Client: A loop tryptophan sits in the site my nanobody is modelled against, on an ATP-binding protein from Pseudomonadota.

The target is: MIKNSLLAFLLIPGVALADAHGGAAVGTFDIDGQRVLVNAAQMTLYTFDKDDGATSSCYDGCAGSWPPVLAEAGAALPEGFALTERRDGTRQVTYNGQPLYLWAGDSAPGEMTGDGVGGVWHVAKP

The starting nanobody is: QVQLQESGGGLVQPGGSLRLSCAASGTNSFVGSAGWYRQAPGKERELVASINIFDITTYAESVEGRFTISRDNVKNTLYLQMNSLKPEDTAMYYCRDDDTESWGQGTQVTVSS

Predicted structure:
Amino acid sequence: MIKNSLLAFLLIPGVALADAHGGAAVGTFDIDGQRVLVNAAQMTLYTFDKDDGATSSCYDGCAGSWPPVLAEAGAALPEGFALTERRDGTRQVTYNGQPLYLWAGDSAPGEMTGDGVGGVWHVAKP
Amino acid sequence: QVQLQESGGGLVQPGGSLRLSCAASGTNSFVGSAGWYRQAPGKERELVASINIFDITTYAESVEGRFTISRDNVKNTLYLQMNSLKPEDTAMYYCRDDDTESWGQGTQVTVSS
Repeated sequence: MIKNSLLAFLLIPGVALADAHGGAAVGTFDIDGQRVLVNAAQMTLYTFDKDDGATSSCYDGCAGSWPPVLAEAGAALPEGFALTERRDGTRQVTYNGQPLYLWAGDSAPGEMTGDGVGGVWHVAKP
Repeated sequence: QVQLQESGGGLVQPGGSLRLSCAASGTNSFVGSAGWYRQAPGKERELVASINIFDITTYAESVEGRFTISRDNVKNTLYLQMNSLKPEDTAMYYCRDDDTESWGQGTQVTVSS
């Protein structure tokens, strides 16, 4: 009888939905002998010098190049990580009060090609 | 402390051409999103041309087909080639680096017969 198996698969709580809707995981990883902050895909994270404390200054074209690292309210975050609210109500992950970003120019884990861009973008380090 | 400096403006007759340059003082500038804007006296600053990290370009309708934005990441320079200039193109032209939230001080372009 396949009827109950199909419903049980669709009703298995959280496995498919959590994978599809889970918040971003963040942490540290060693790249070239340096500990850096990464997301769940091990993509390098960055800070922006023109941010005002935990308040992001990076929107529009900036955010297109440097997507903010987002997480859901109540996401479990490692020590040192927190959330700040963006103007659109989404929540951006911070580390030690600094908003975190990806760099669209990195195409694979371990790349840090955003470091030093414009003199104001830096690889985030613990 | 990132500074942008435009150059290449000037006086030109209708139908002429100019090439604007915007040099950045910082390293690795203009690798992401950037653009050229212009402002005529008494008017709001308007987007003229933009380029994103994937080299996708956008132009104002009034300049499409006549202007070309480009960049040289090695020289940290953004360019605007302006062809078939019209008196309506007269304005102060500004470059912007969206990634650093930085503006240049502008270069004047004057197109008059």

How do they meet?

Consultant: That tryptophan is target W66, numbering each chain sequentially rather than by an antibody scheme. In the binder's CDR3 loop, D99 rests against it and hydrogen-bonds to it and to target S65, while its backbone bonds to target W121. CDR1 and CDR2 add contacts around target V117 and W103. Every structure and effect on binding here comes from computation, not experiment.

Client: Tell me plainly whether N28F/T58K helps or harms binding.

Consultant: It harms predicted binding severely, leaving no reliable pose. Binder N28, in CDR1, lies against target V117 and shares a backbone hydrogen bond with G118, whereas T58 in CDR2 has no steady contact. That casts suspicion on the bulky phenylalanine, but neither substitution is isolated.

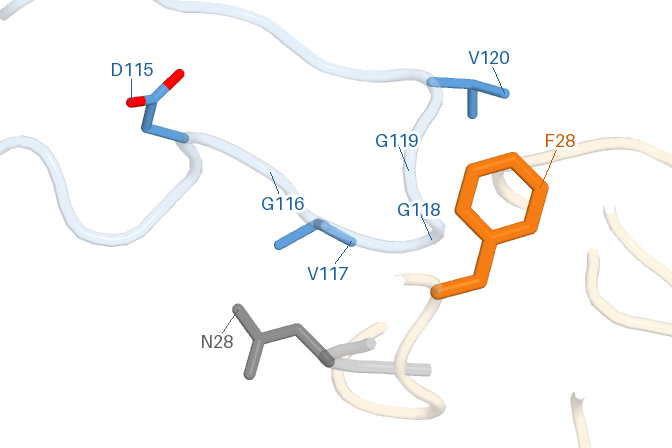
N28F on the earlier pose near target V117 and G118, with the old side chain gray, the new orange and target residues blue. Dashes in these pictures mark polar contacts in a single prediction; the text follows the consensus of the predictions, so the two can differ.

Client: Is binding impaired by V31F/D99W?

Consultant: Yes, badly, in the prediction. Binder V31, in CDR1, nestles against target W103 and V117, and tryptophan cannot reproduce D99's carboxylate bonds. Either ring might crowd the site, but no trustworthy structure emerges to show it.

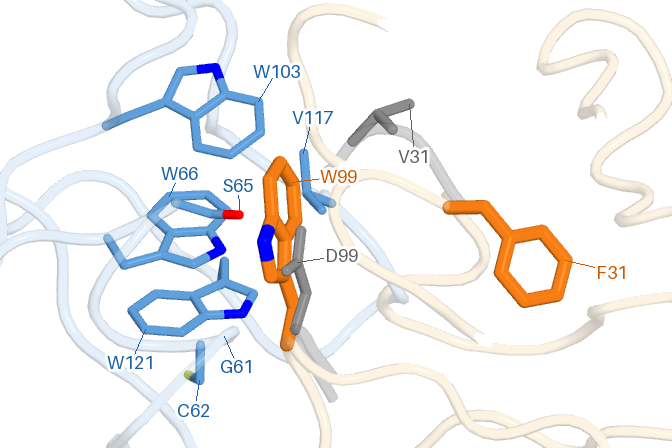
V31F/D99W on the earlier pose, near target S65, W66 and W103.

Client: Does D99Y alone hurt?

Consultant: Yes, predicted binding falls sharply and the placement becomes uncertain. This isolates binder position 99, suggesting that target S65 and W66 need a compact hydrogen-bond acceptor there.

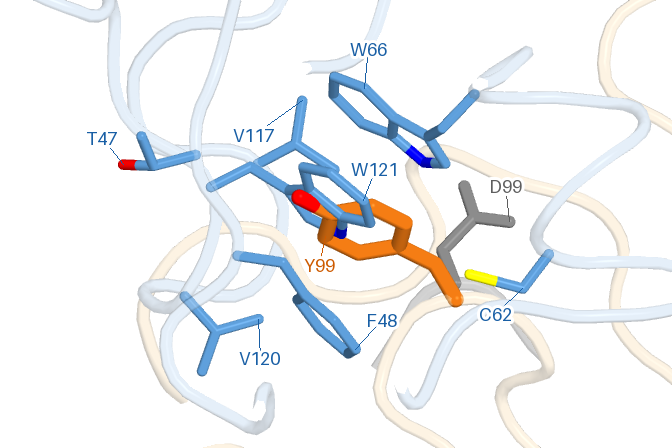
D99Y on the earlier pose, near target W66 and W121.

Client: Rate N28S/E101K: helps, hurts, or neutral?

Consultant: Hurts greatly, by prediction. Binder E101, in CDR3, leans on target F48. Lysine reverses its charge, while serine shortens the side chain meeting target V117. Without a credible pose, I cannot divide the blame.

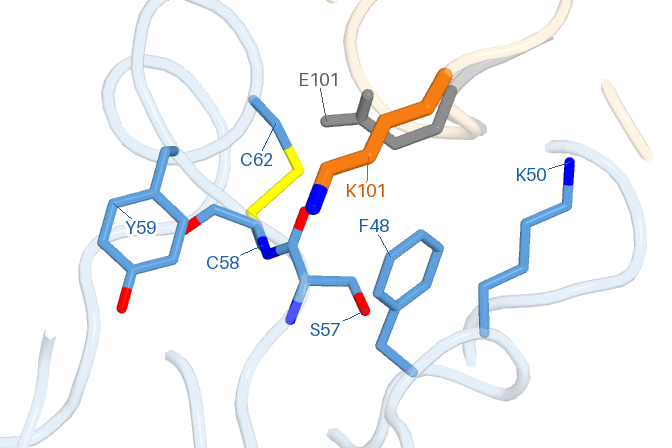
E101K on the earlier pose, near target F48 and K50.

Client: Plainly, does N28K help or harm?

Consultant: Neither, really: predicted binding is about the same. Binder K28 keeps the old contacts and adds a hydrogen bond to target T113's backbone, while binder T27 settles against target G118. The additions bring no clear benefit, so the starting sequence remains the working design.

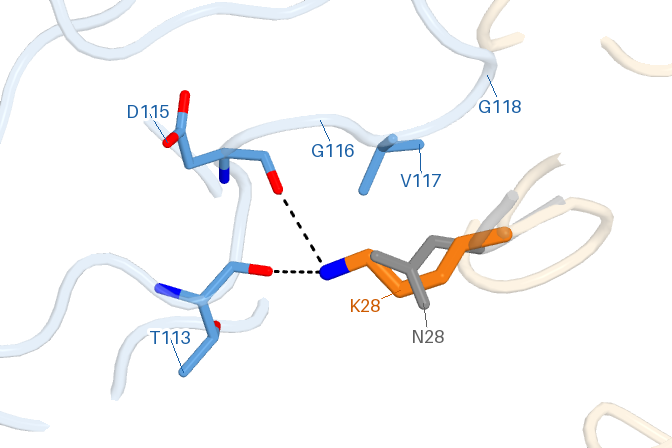
N28K beside target T113, V117 and G118.

Client: Is binding impaired by T27D/D99H?

Consultant: Yes, the model has it heavily impaired, with no dependable pose. Binder T27, in CDR1, only grazes target G116, G118 and G119. Losing D99's carboxylate is the likelier cause, although the new charge at 27 may contribute.

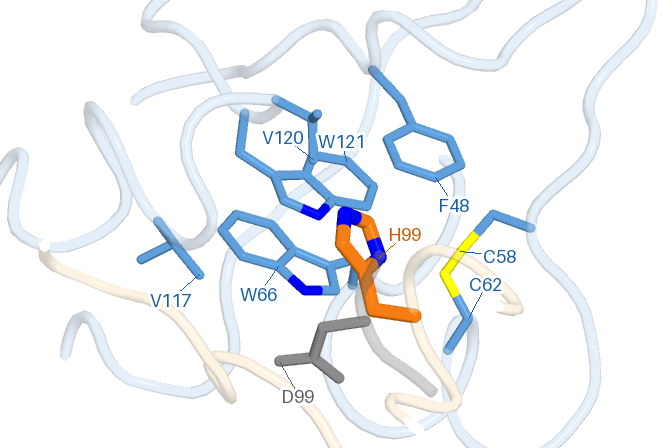
D99H on the earlier pose, near target W66 and W121.

Client: Does D98E/E101Y hurt?

Consultant: No, it helps predicted binding greatly and becomes the working design. Binder Y101 keeps the contact with target F48, adds C62, and hydrogen-bonds to the backbones of S57 and Y59. Binder S33, in CDR1, gains hydrogen bonds to target G61 and S65. In CDR3, residue 98 trades target G61 for a faint touch on C62, and T100 leaves target G118. Tyrosine's ring and hydroxyl plausibly suit this nonpolar patch edged with backbone groups, but the gain belongs to the pair.

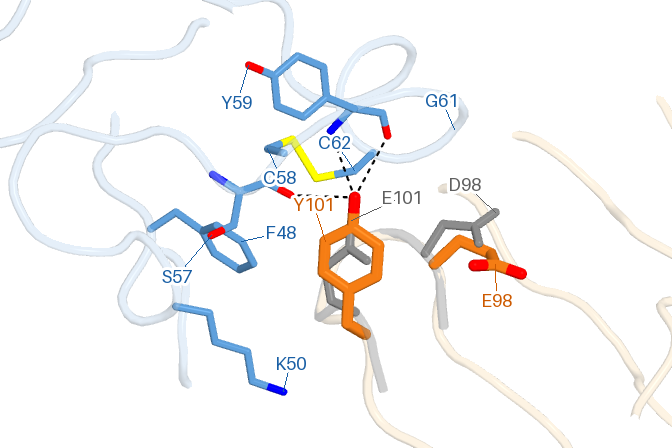
D98E/E101Y beside target F48, S57, Y59 and C62.

Client: How do you rate N28R/Y101R?

Consultant: It hurts severely in the model, which cannot place the binder with confidence. Arginine at 101 puts a charge where the ring meets target F48 and C62, probably a poor exchange. The other arginine, by target V117, may also matter.

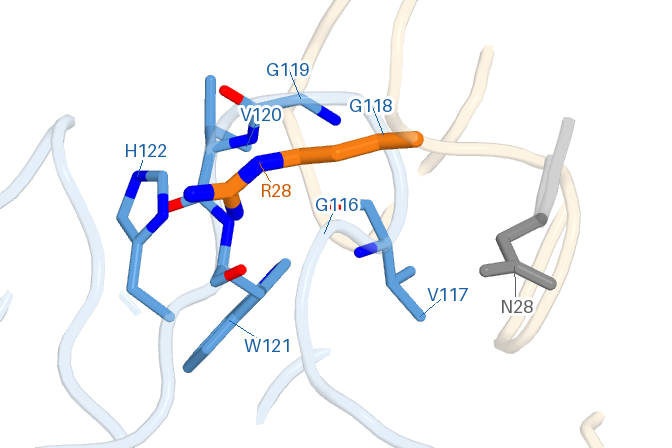
N28R on the earlier pose, near target V117 and G118.

Client: Tell me whether S33Q/Y101L helps or harms.

Consultant: Neither: computed binding holds about level, and the working design stays. Binder L101 loses tyrosine's hydrogen bonds but fits against target F48, S57 and C62. Binder Q33 loses serine's side-chain bonds, keeping its contact with target G61 and its backbone bond to S65. Binder E98 and T100 regain target G61 and G118, respectively. Nonpolar packing may therefore be enough at 101, at least in this combination.

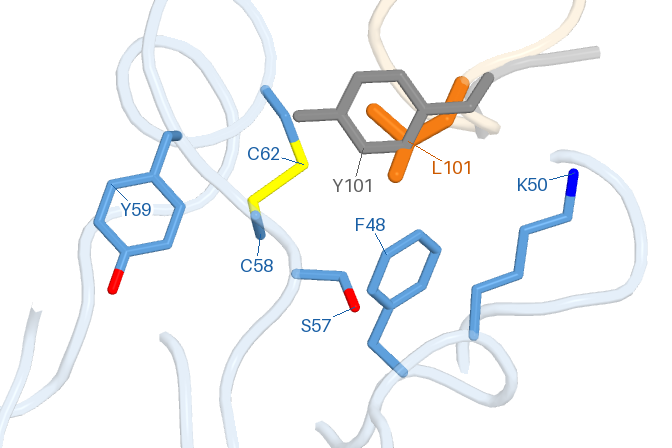
Y101L beside target F48, S57 and C62.

Client: Is binding impaired by D99E/T100Y?

Consultant: Yes, the predicted loss is large, and the pose is unreliable. Glutamate keeps D99's charge but reaches farther, perhaps misplacing it. Binder T100 sits against target V120 with its backbone bonded to K50, and tyrosine may be too big there. Either could be responsible.

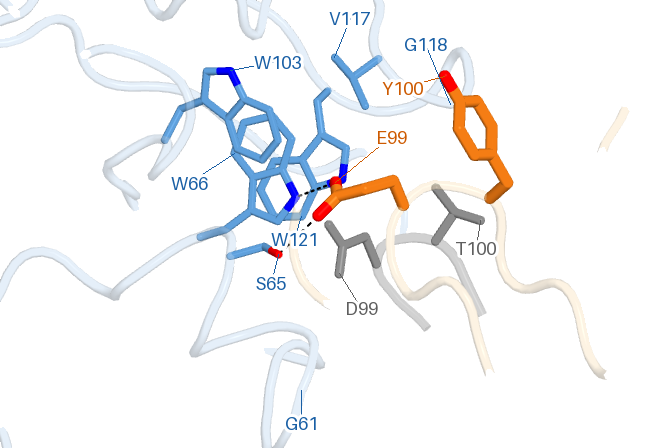
D99E/T100Y with target S65, W66 and W121.

Client: Does T100D hurt?

Consultant: Yes, it plainly hurts predicted binding. The backbone bond to target K50 survives, but the V120 contact disappears, and a new contact between binder Y101 and target C58 does not compensate. Threonine's methyl group probably suits the valine better than a carboxylate does.

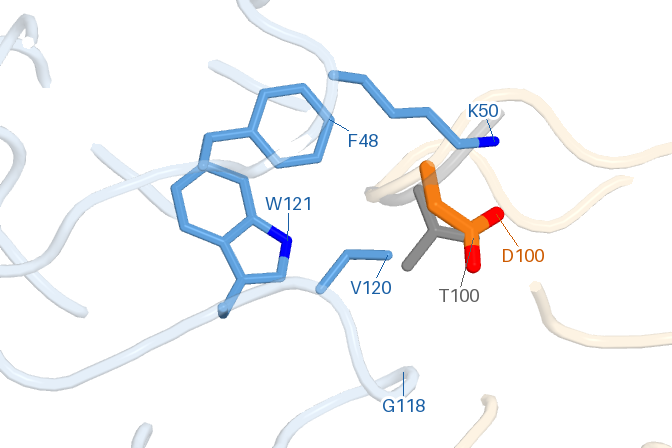
T100D beside target K50 and V120.

Client: Rate N28K on the current working design: helps, hurts, or neutral?

Consultant: Helps, by prediction, and it is carried forward. Binder K28 retains the contacts with target V117 and G118 and now hydrogen-bonds to the backbones of both T113 and D115. Lysine's long reach and amino group suit backbone carbonyls. The D115 bond may explain why a previously neutral substitution now pays off.

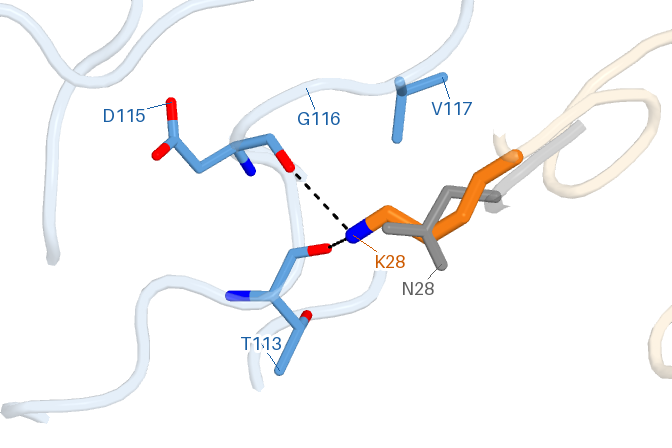
N28K beside target T113, D115 and V117.

Client: Does E98H/S102V help or harm?

Consultant: It helps computed binding, and both substitutions join the working design. Before and after, these CDR3 residues merely brush the target, 98 at C62 and 102 at K50. The contacts do not explain the gain.

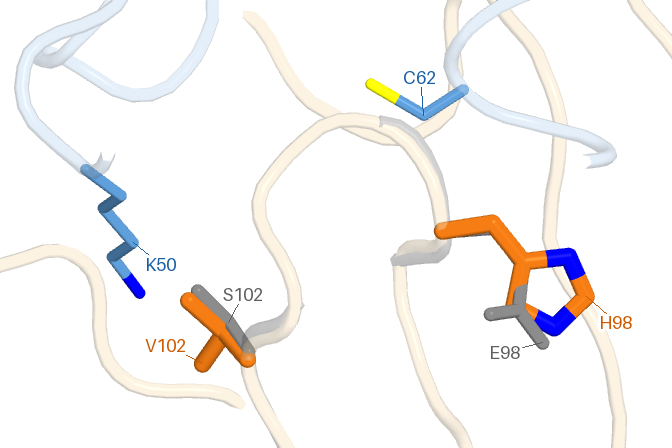
E98H/S102V beside target K50 and C62.

Client: Is binding impaired by I53Q/V102I?

Consultant: Yes, it is expected to be far weaker, with no convincing pose. Binder I53, in CDR2, lies against target W103 and A104, a nonpolar surface that glutamine probably suits less well. Binder V102 hardly reaches target K50, though its replacement cannot be cleared.

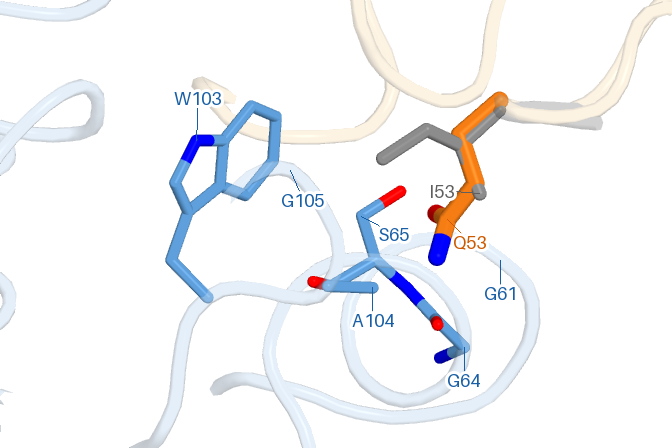
I53Q on the earlier pose, near target W103 and A104.

Client: Does T100Y/Y101N hurt?

Consultant: Yes, modelled binding drops steeply, and the arrangement is unresolved. The variant adds bulk beside target V120 and removes the ring covering F48 and C62. Shifting the tyrosine one position along apparently does not preserve its role.

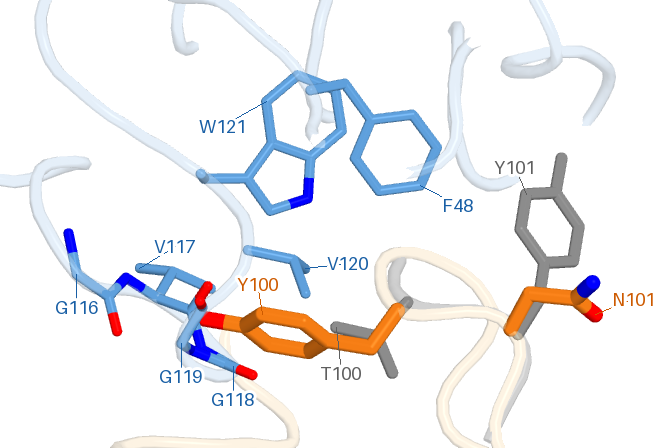
T100Y/Y101N on the earlier pose, near target F48 and V120.

Client: What is your rating of G32N/T100L?

Consultant: It hurts predicted binding badly and yields no settled pose. Binder G32, in CDR1, skims target S65 and W103 and may lack room for a side chain. Leucine at 100 is nonpolar, like target V120, but larger than threonine. Crowding at either position is plausible.

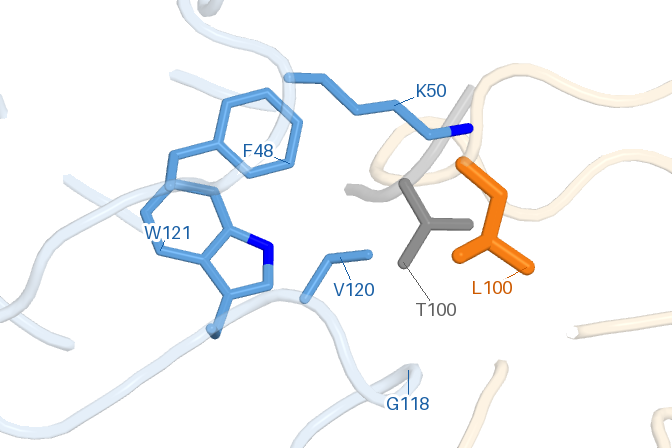
T100L on the earlier pose, near target K50 and V120.

Client: Tell me plainly whether V31W/Y101W helps or harms.

Consultant: It harms greatly in the prediction, leaving the binder's position in doubt. Valine already meets target W103 and V117, and tyrosine meets F48 and C62. Tryptophan may be oversized for either spot, and it lacks tyrosine's hydroxyl.

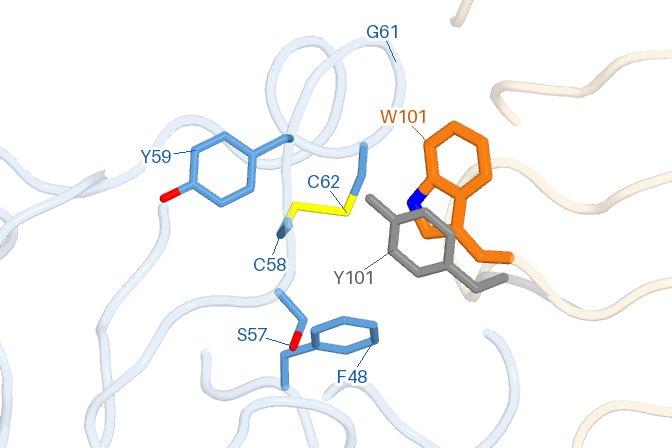
Y101W on the earlier pose, near target F48, Y59 and C62.

Client: Is binding impaired by D99L/Y101F?

Consultant: Yes, predicted binding is far worse, without a reliable complex. Leucine's side chain cannot hydrogen-bond to target S65 and W66, nor phenylalanine's to S57 and Y59. Since S33Q/Y101L manages without the hydroxyl, I suspect D99L more.

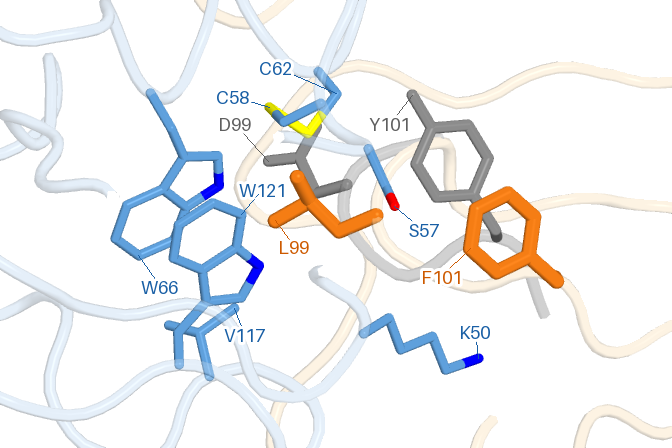
D99L/Y101F on the earlier pose, near target S57, C62 and W66.

Client: Which design comes out best?

Consultant: The one carrying N28K/D98H/E101Y/S102V, which has a confidently modelled interface and is predicted to bind far better than the start.

Its sequence is: QVQLQESGGGLVQPGGSLRLSCAASGTKSFVGSAGWYRQAPGKERELVASINIFDITTYAESVEGRFTISRDNVKNTLYLQMNSLKPEDTAMYYCRDHDTYVWGQGTQVTVSS

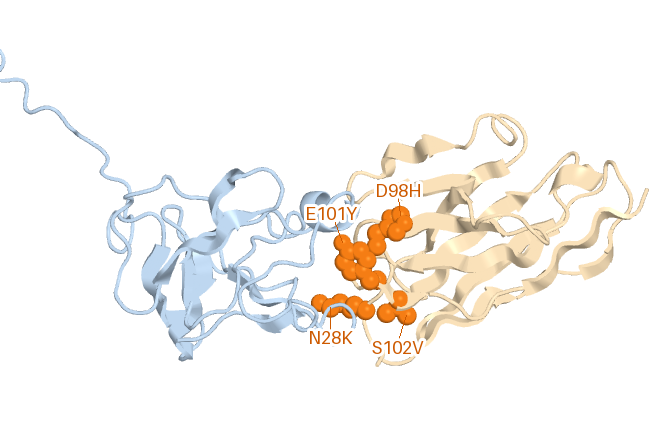
The whole final complex, target pale blue and binder pale orange, with side chains that differ from the start as orange spheres.

Client: What does this target want from a binder?

Consultant: In CDR3, the predictions favor aspartate at 99 for target S65 and W66, threonine at 100 against target V120, and tyrosine at 101 over target F48 and C62, with leucine tolerated alongside S33Q. Histidine at 98 and valine at 102 are favored together, for unclear reasons.

Elsewhere, they favor lysine at 28 reaching the backbone of target T113 and D115, once D98E/E101Y is present. They also support keeping binder V31 and I53 modest and nonpolar around target W103, and residue 33's backbone bond to target S65.

Avoid replacing D99 or putting aspartate at 100. Be wary of aromatics at 31, bulk at 100 and positive charge at 101, although those warnings rest on paired substitutions.